# Refining a minibinder against OsmC

The target is the osmotically inducible protein OsmC from a Thermoleophilia bacterium, and the starting design is a 91-residue minibinder.

Target sequence: MGDENRWSPEHLFLGSLASCTMISFLAHAEHKGLDVLEYSSEIGGTVMRRVEDGRYAFVHVHQRPRVVVAAGQAAKATELIGKAERDCFISASTTAEVQNDWDITEQ

Starting design: GDDDEQPYKFDASNSDLAFKIAKAAVKIKRKGDDDDVDELKKELKKLMKKAFKEAKKAAKAKEEGDDGEQVADASLFALLAILHALFFLFN

Predicted complex (target, then binder):
């Protein structure tokens, strides 16, 4: 009960995906001069036995990145979302369905 | 084991420290050899030291039964941000 290991390989996989998404977004933001003031994310995933090969794998991952940008910059930040998602090698490398729900607000 | 059809669910959330590490790394990469980069490197080093302190704190918090999930997640994400930042800076 008290031996919950939140540093398991599964948590590391989810953490790597969330970190990859974050740094991809921040790299694009820096290139475009977007002022990112805060970035946080919650990520979860489900491991199930796959029908096609009977093996256990992540089948679904859901990220909820929350980004605060400077006043007047939310639309610009929203335009970077697609690029951040495409540039993450880890997202491209998994067979899991990755769903991203971004929450972008202004200071 | 035994419950082949049961889903296994995992979650985690990152922290402000992970964000600050990633942001510093991105700025350093864009500036390259600019004179201003030394201050960013000093800031990144401080953030990395803080991440290691938080990881040690997380190990002790598990023993003491605090809000250990948030502390564990924060330390995990901070250390992962360090690893990703190092990879980003050297590619």
């Amino acid at each position: 009960m008290g031996d919950e290991n939140r540093w398991s390989p599964e948590h590391l996989f989810l953490g790597s995906l969330a970190s990859c998404t974050m740094i991809s977004f921040l790299a694009h933001a820096e290139h475009k001069g977007l002022d990112v003031l805060e970035y946080s994310s919650e990520i979860g995933g489900t491991v199930m036995r796959r029908v096609e090969d009977g093996r256990y794998a992540f089948v679904h991952v859901h990220q909820r990145p929350r980004v605060v940008v400077a006043a007047g910059q939310a639309a610009k930040a929203t335009e970077l979302i697609g690029k951040a998602e495409r540039d993450c090698f880890i997202s491209a490398s998994t067979t899991a369905e990755v769903q991203n729900d971004w929450d972008i607000t202004e200071q | 084991g035994d419950d082949d059809e049961q889903p296994y669910k995992f979650d985690a959330s990152n922290s402000d420290l992970a964000f600050k590490i990633a942001k510093a790394a991105v700025k350093i990469k864009r500036k390259g050899d600019d004179d201003d980069v030394d201050e960013l490197k000093k800031e990144l080093k401080k953030l990395m030291k803080k991440a290691f302190k938080e990881a040690k704190k997380a190990a002790k918090a598990k023993e003491e039964g605090d809000d250990g999930e948030q502390v564990a997640d924060a330390s995990l994400f901070a250390l992962l941000a360090i690893l990703h930042a190092l990879f980003f800076l050297f590619n």

Computation alone supplies the structures and decides whether a substitution strengthens, weakens or maintains binding.

The binder's strand pairs with a target strand through backbone hydrogen bonds to S41, I43, G45 and V47, while binder F10 packs against target E10, H11, V47 and F58. The binder's first helix sets F19 among target L26 and V36 to Y39, and V26 against target L26, A27 and E30. Its third helix lies across target W7, H11, L12, G15, A18 and I23, with E69 and D73 forming salt bridges to target R6.

Substitutions always refer to the binder. Each variant is compared with the parent, the best design so far, and its substitutions are kept only if it improves on that parent.

## 1. F19K and K23E

With F19K and K23E in the first helix, the variant is expected to be a weaker binder. Lysine 19 still reaches target E38 and Y39 but gives up the phenyl ring's packing on L26, V36 and L37. Glutamate 23 cannot donate the lysine's hydrogen bond to the target V36 backbone, and binder K27 loses its salt bridge to target E30. Any of these losses could contribute.

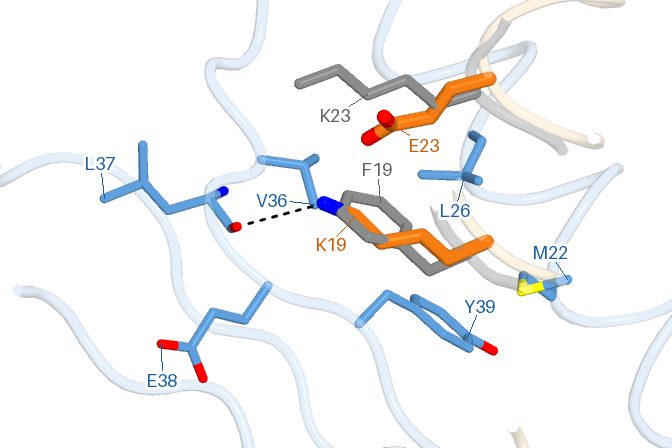
F19K and K23E near target L26 and V36 to Y39, with old side chains gray, new ones orange and target residues blue. Throughout, dashed lines are the polar contacts of just the one model drawn; the text goes by what most predictions agree on, which may be fewer bonds.

## 2. E5K, F10Q and F19K

The combination of E5K, F10Q and F19K underperforms badly in silico. No reliable pose emerges, so its contacts are unknown. Binder E5 had no stable contact, but both phenylalanines packed extensively, and making both polar plausibly removes too much hydrophobic anchoring.

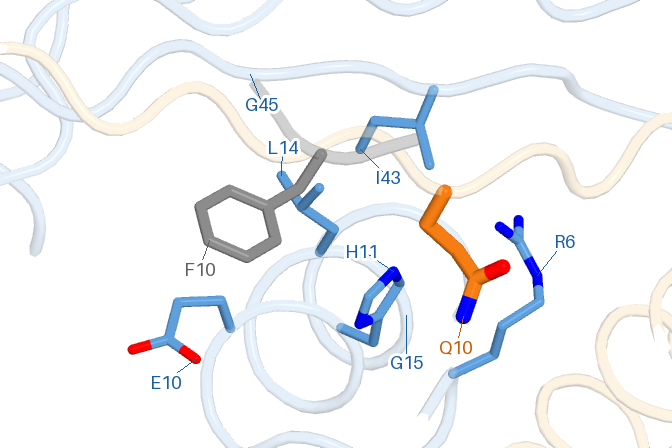
F10Q, overlaid on the parent's pose, near target E10, H11, L14 and G45.

## 3. A59E and L80A

A59E and L80A give a variant that is expected to be a stronger binder, and it becomes the parent. Position 59, in the second helix, has no lasting target contact either way. In the third helix, alanine 80 keeps the leucine's contact with target G15 but not L12. A small side chain may let the helices sit closer, though neither substitution is tested alone.

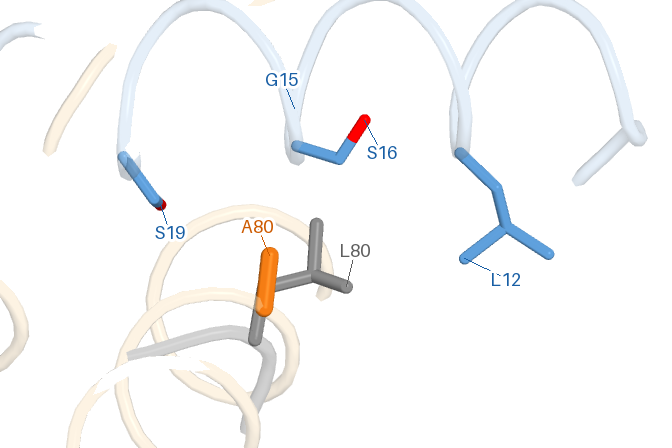
L80A beside target L12, G15, S16 and S19.

## 4. S13H and V26M

Pairing S13H with V26M is expected to make a much weaker binder. Histidine 13, in the loop after the strand, rests on target E42 as serine did. Methionine 26 keeps target L26 and E30 but loses A27, and binder A22 leaves target M22. The longer side chain may disturb the seating of the first helix.

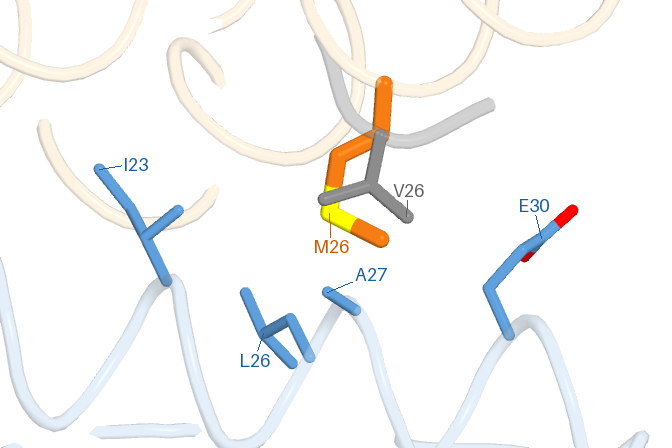
V26M facing target I23, L26, A27 and E30.

## 5. V26L and F88I

The V26L and F88I variant underperforms in silico. Leucine 26 loses target E30, while isoleucine 88, in the third helix, keeps target I23 but falls short of A27. Binder A22 and H84 also lose their contacts with target M22 and C20, respectively. Even hydrophobic replacements appear to need the right shape here.

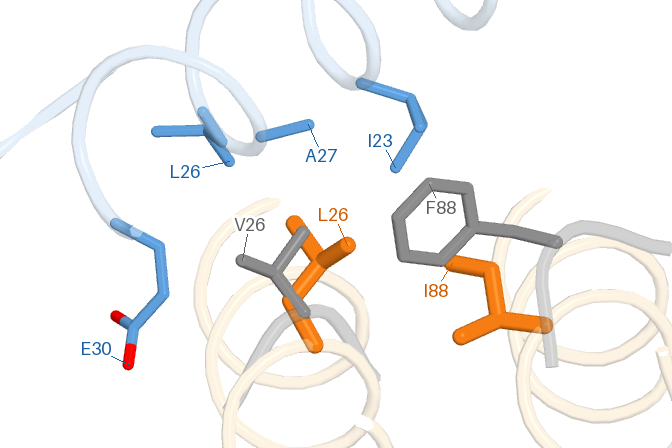
V26L and F88I near target I23, L26, A27 and E30.

## 6. A18L and A80L

Introducing A18L and A80L is expected to give a far weaker binder. Leucine 18, in the first helix, gains packing on target M22, and leucine 80 touches G15 as alanine did. The binder strand rearranges, with Q6 replacing Y8 as the backbone partner of target V47. The result fits a preference for a small residue at 80, but A18L could also be responsible.

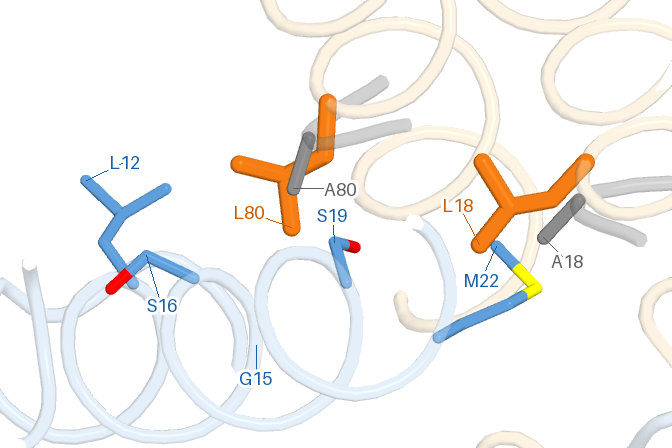
A80L and A18L near target L12, G15, S19 and M22.

## 7. F19N and E69P

With F19N and E69P, the design underperforms in silico. Asparagine 19 only grazes the surface that phenylalanine covered, and the pose moves. Position 69 has no stable contact in this parent, and proline merely brushes target R6. Lost aromatic packing is a likely cause, although proline may also strain the third helix.

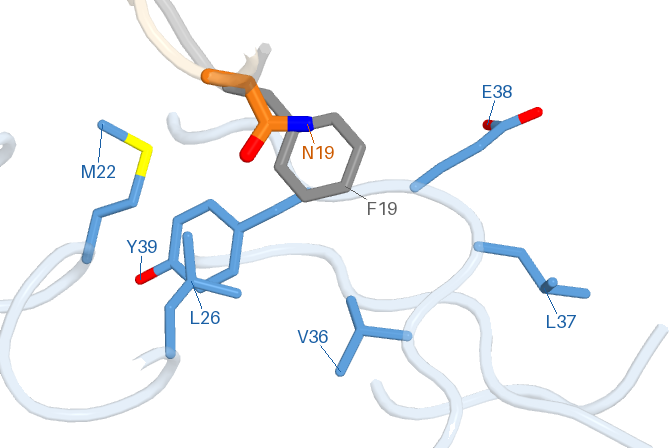
F19N beside target M22, L26 and V36 to Y39.

## 8. F10T and S13K

F10T together with S13K is expected to yield a weaker binder. Threonine 10 keeps the backbone pairing with target G45, hydrogen-bonds to H11 and touches L14, but loses E10, V47 and F58. Binder Y8 also leaves target Y56, while lysine 13 stays on target E42. One new hydrogen bond seems a poor trade for a ring's packing.

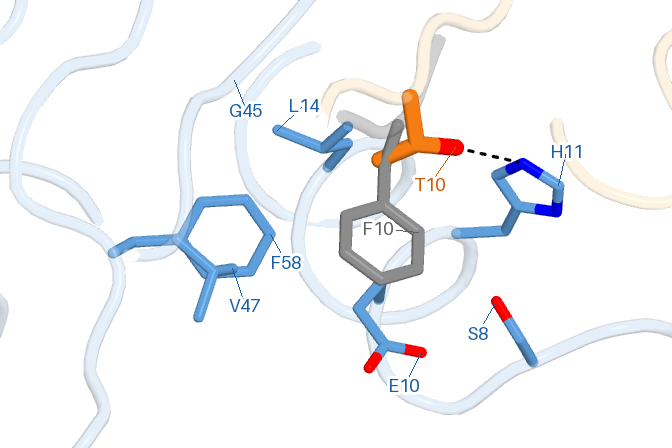
F10T near target E10, H11, L14, V47 and F58.

## 9. F10M and R30K

The variant carrying F10M and R30K outperforms by a wide margin in silico and becomes the parent. The binder strand slides by two residues. Methionine 10 now pairs with the backbone of target I43 and packs on H11, L14, G15 and I43. Binder Y8 takes over the phenylalanine's former site, and Q6 pairs with target V47.

In the first helix, lysine 30 adds a hydrogen bond to the target E30 backbone. Both substitutions may help, but the new register is an appealing explanation: it keeps a ring against target F58 while filling a neighboring site.

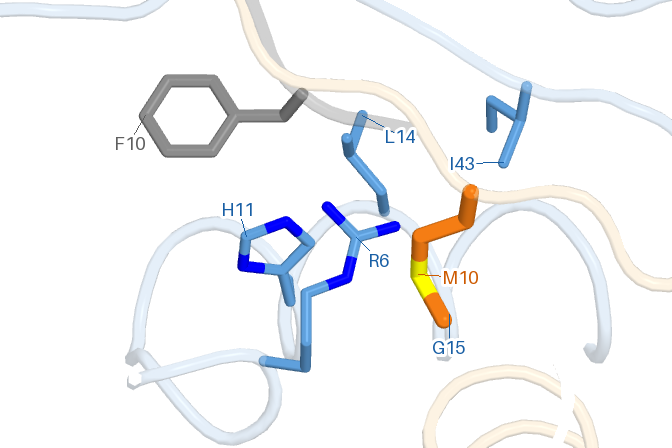
F10M near target H11, L14, G15 and I43, with the old binder overlaid on the new pose.

## 10. K27S, K30N and L79M

K27S, K30N and L79M together perform on a par with the parent in silico, so it stays. Position 27 hardly reaches target E30 either way, asparagine 30 still hydrogen-bonds to that residue, and methionine 79 packs on target W7 as leucine did. Minor contacts come and go elsewhere, but the preserved roles suggest some tolerance at these positions.

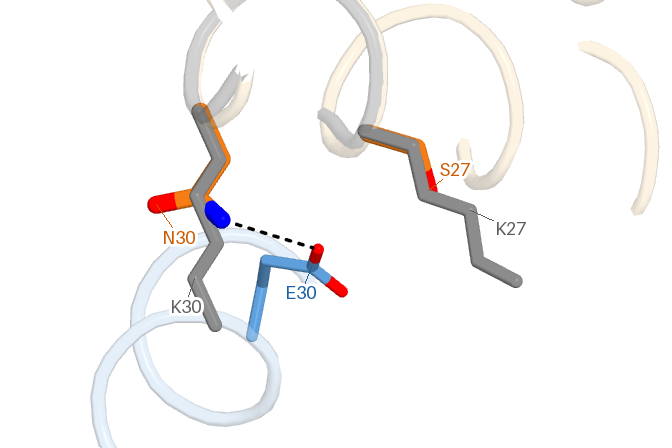
K30N and K27S beside target E30.

## 11. D11K and D73S

Combining D11K with D73S is expected to produce a much weaker binder. On the strand, lysine 11 turns a like-charge encounter with target E42 into a salt bridge. In the third helix, however, serine 73 abandons the salt bridge to target R6, and binder K9 and E69 lose R6 too. That cluster probably matters more than the new charge pair.

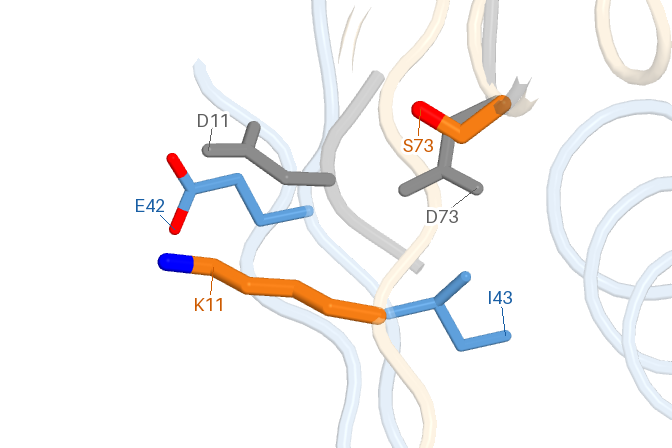
D11K and D73S, with target E42 and I43 drawn and the old binder overlaid on the new pose.

## 12. Y8M and F19Y

Y8M with F19Y underperforms heavily in silico. Methionine 8 loses target E10, H11 and F58, and its backbone pairs with V47 instead of G45, displacing binder Q6. Tyrosine 19 retains most of the phenylalanine's packing and adds a hydrogen bond to the target V36 backbone. The missing ring at position 8 is therefore the likelier cause.

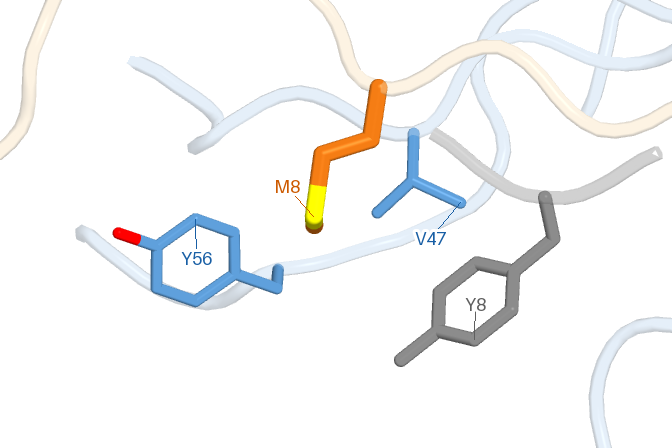
Y8M near target V47 and Y56, with the old binder overlaid on the new pose.

## 13. A12R, K62L and F87Y

A variant with A12R, K62L and F87Y is expected to be a far weaker binder. Arginine 12 hydrogen-bonds to target S40 and R64, but loses alanine's backbone pairing with S41 and approaches the positive R66. Leucine 62, in a loop, makes no lasting contact, and tyrosine 87, in the third helix, scarcely retains target F89. The salt bridge from binder D73 to target R6 also disappears, so the new contacts seem to cost more than they bring.

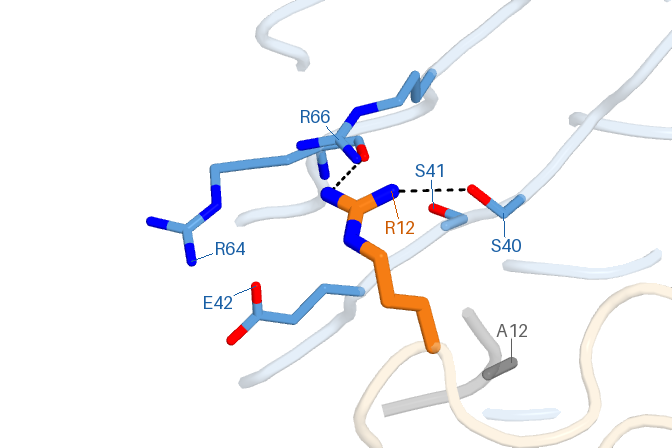
A12R among target S40, S41, E42, R64 and R66.

## 14. K30R and A81R

The K30R and A81R variant underperforms sharply in silico. Arginine 30 trades the hydrogen bond to the target E30 backbone for one to H31. Arginine 81 still bonds to target S19, but puts a long charged group where the third helix approaches closely. Crowding could explain why binder A22 loses target M22, though the two effects cannot be separated.

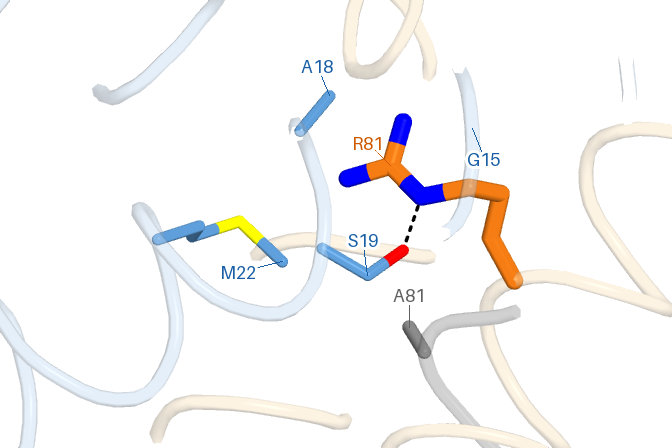
A81R near target G15, A18, S19 and M22.

## 15. K9Y, D11N and S15G

With K9Y, D11N and S15G, the variant is expected to be a stronger binder and becomes the parent. Tyrosine 9 keeps the backbone hydrogen bond to target R6 and adds both packing and a hydrogen bond with E42. Asparagine 11 stays against target E42 without aspartate's repelling charge. Glycine 15, in a loop, only skims target Y39 and S40. A better match to the glutamate plausibly accounts for the gain.

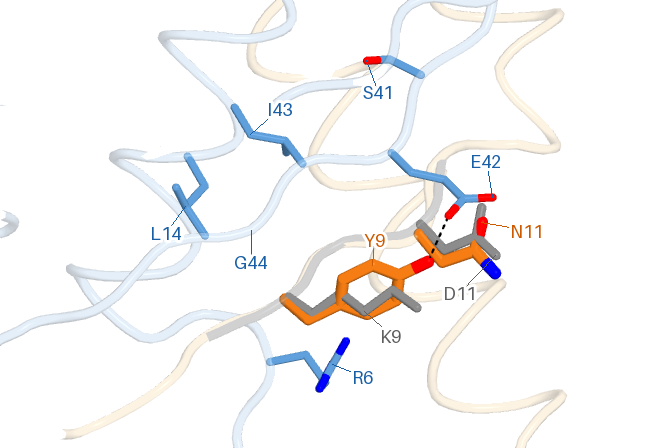
K9Y and D11N near target R6, S41, E42 and I43.

## 16. Q6R and E63N

Q6R plus E63N is expected to be a comparable binder, and the parent is retained. Arginine 6 preserves the backbone pairing with target V47 and adds packing on V47 and Y56, to no evident benefit. Loop position 63 has no stable target contact in either form.

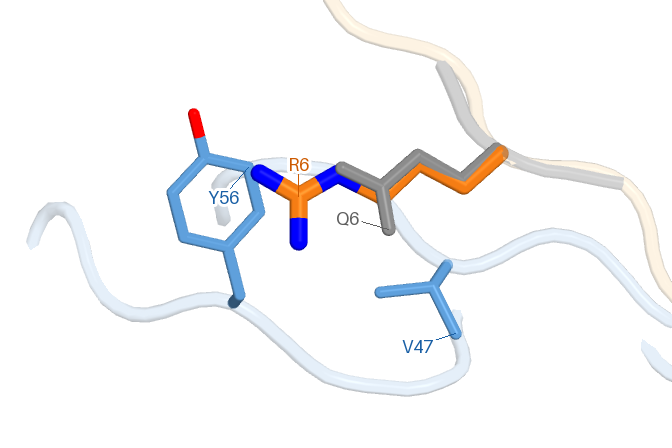
Q6R beside target V47 and Y56.

## 17. Y9R, A22V and F88V

Y9R, A22V and F88V form a variant that underperforms severely in silico. Arginine 9 loses the tyrosine's contacts with target E42 despite its complementary charge. Valine 22 reaches more of the target helix, adding I23 and L26, while valine 88 loses A27. Binder A80 and A81 lose their backbone hydrogen bonds to target S19, suggesting that the third helix sits less snugly.

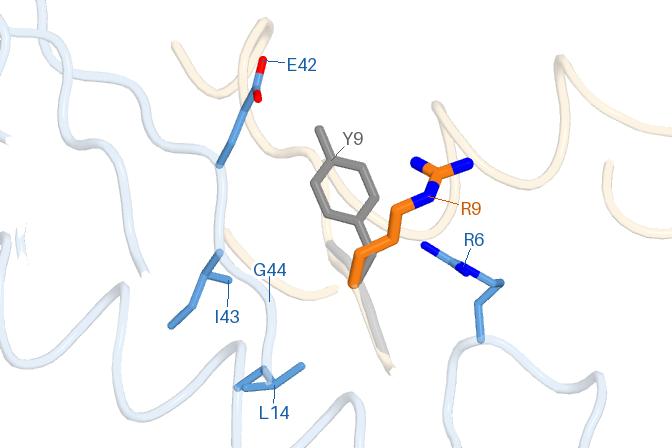
Y9R near target R6, L14, E42 and I43.

## 18. Q6R and P7T

Together, Q6R and P7T match the parent in silico and are not kept. Position 6 again holds its backbone pairing with target V47, and threonine 7, like proline, only brushes target G45 and T46. This end of the strand appears to rely more on its backbone than on its side chains.

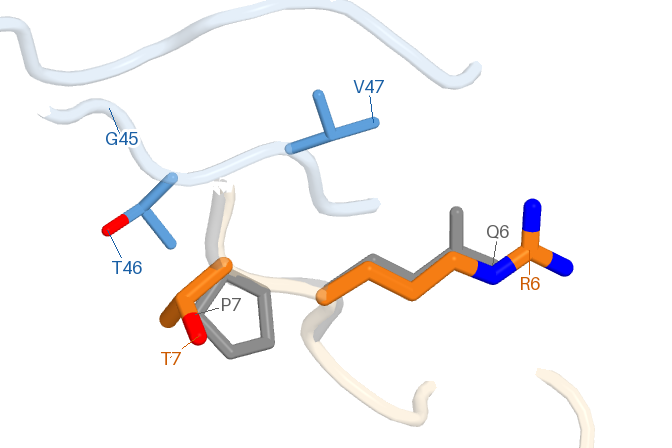
Q6R and P7T alongside target G45, T46 and V47.

## 19. A18G and F88I

The A18G and F88I variant is expected to be a weaker binder. Position 18 makes only glancing contact with target M22 either way, though glycine may destabilize the first helix. Isoleucine 88 again loses target A27. That loss accompanies every smaller residue tried at 88, which suggests the ring matters, although it is never changed alone.

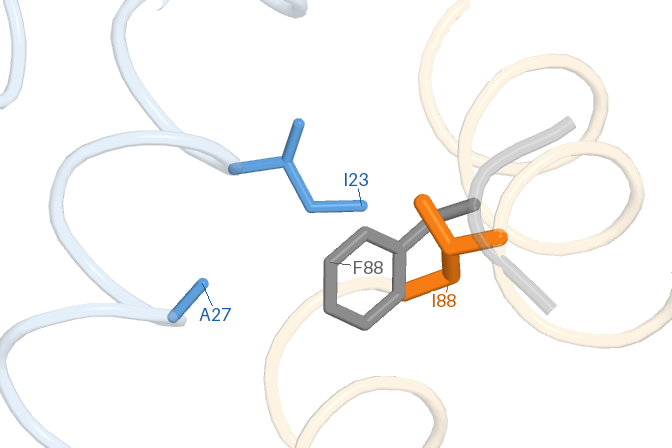
F88I beside target I23 and A27.

## The resulting design

The best design is variant 15, carrying K9Y, F10M, D11N, S15G, R30K, A59E and L80A. It far outperforms the starting design in silico, and its interface is predicted with confidence.

Final design: GDDDEQPYYMNASNGDLAFKIAKAAVKIKKKGDDDDVDELKKELKKLMKKAFKEAKKAEKAKEEGDDGEQVADASLFALAAILHALFFLFN

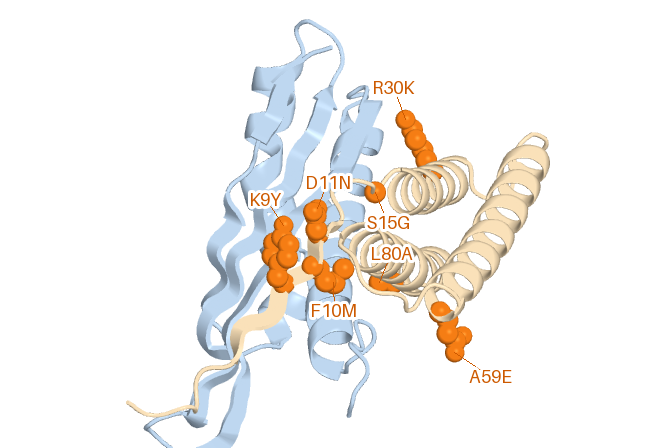
The final complex, with the target pale blue, the binder pale orange and side chains that differ from the start as orange spheres.

## What the predictions favor

Because substitutions came in groups, preferences at single positions are inferences. The predictions favor a binder strand paired with target S41 to V47. It carries an aromatic residue at 8 against target H11, V47 and F58, methionine at 10 against G15 and I43, and neutral hydrogen-bonding residues at 9 and 11 beside E42.

On the binder's helices, they favor phenylalanine at 19 against target L26 and Y39, and at 88 against I23 and A27. Compact residues suit positions 22, 26, 80 and 81, where the helices meet closely. Aspartate 73 pairs with target R6, hydrophobic residues at 76 and 79 cover W7, and lysine or asparagine at 30 hydrogen-bonds to E30. Positions 6, 7, 27 and 63 appear tolerant.

The changes to avoid are stripping the rings from 8, 19 or 88, adding bulk at the tight helix contacts, placing a positive charge near target R66, and giving up backbone pairing or the R6 salt bridge in exchange for new side-chain contacts.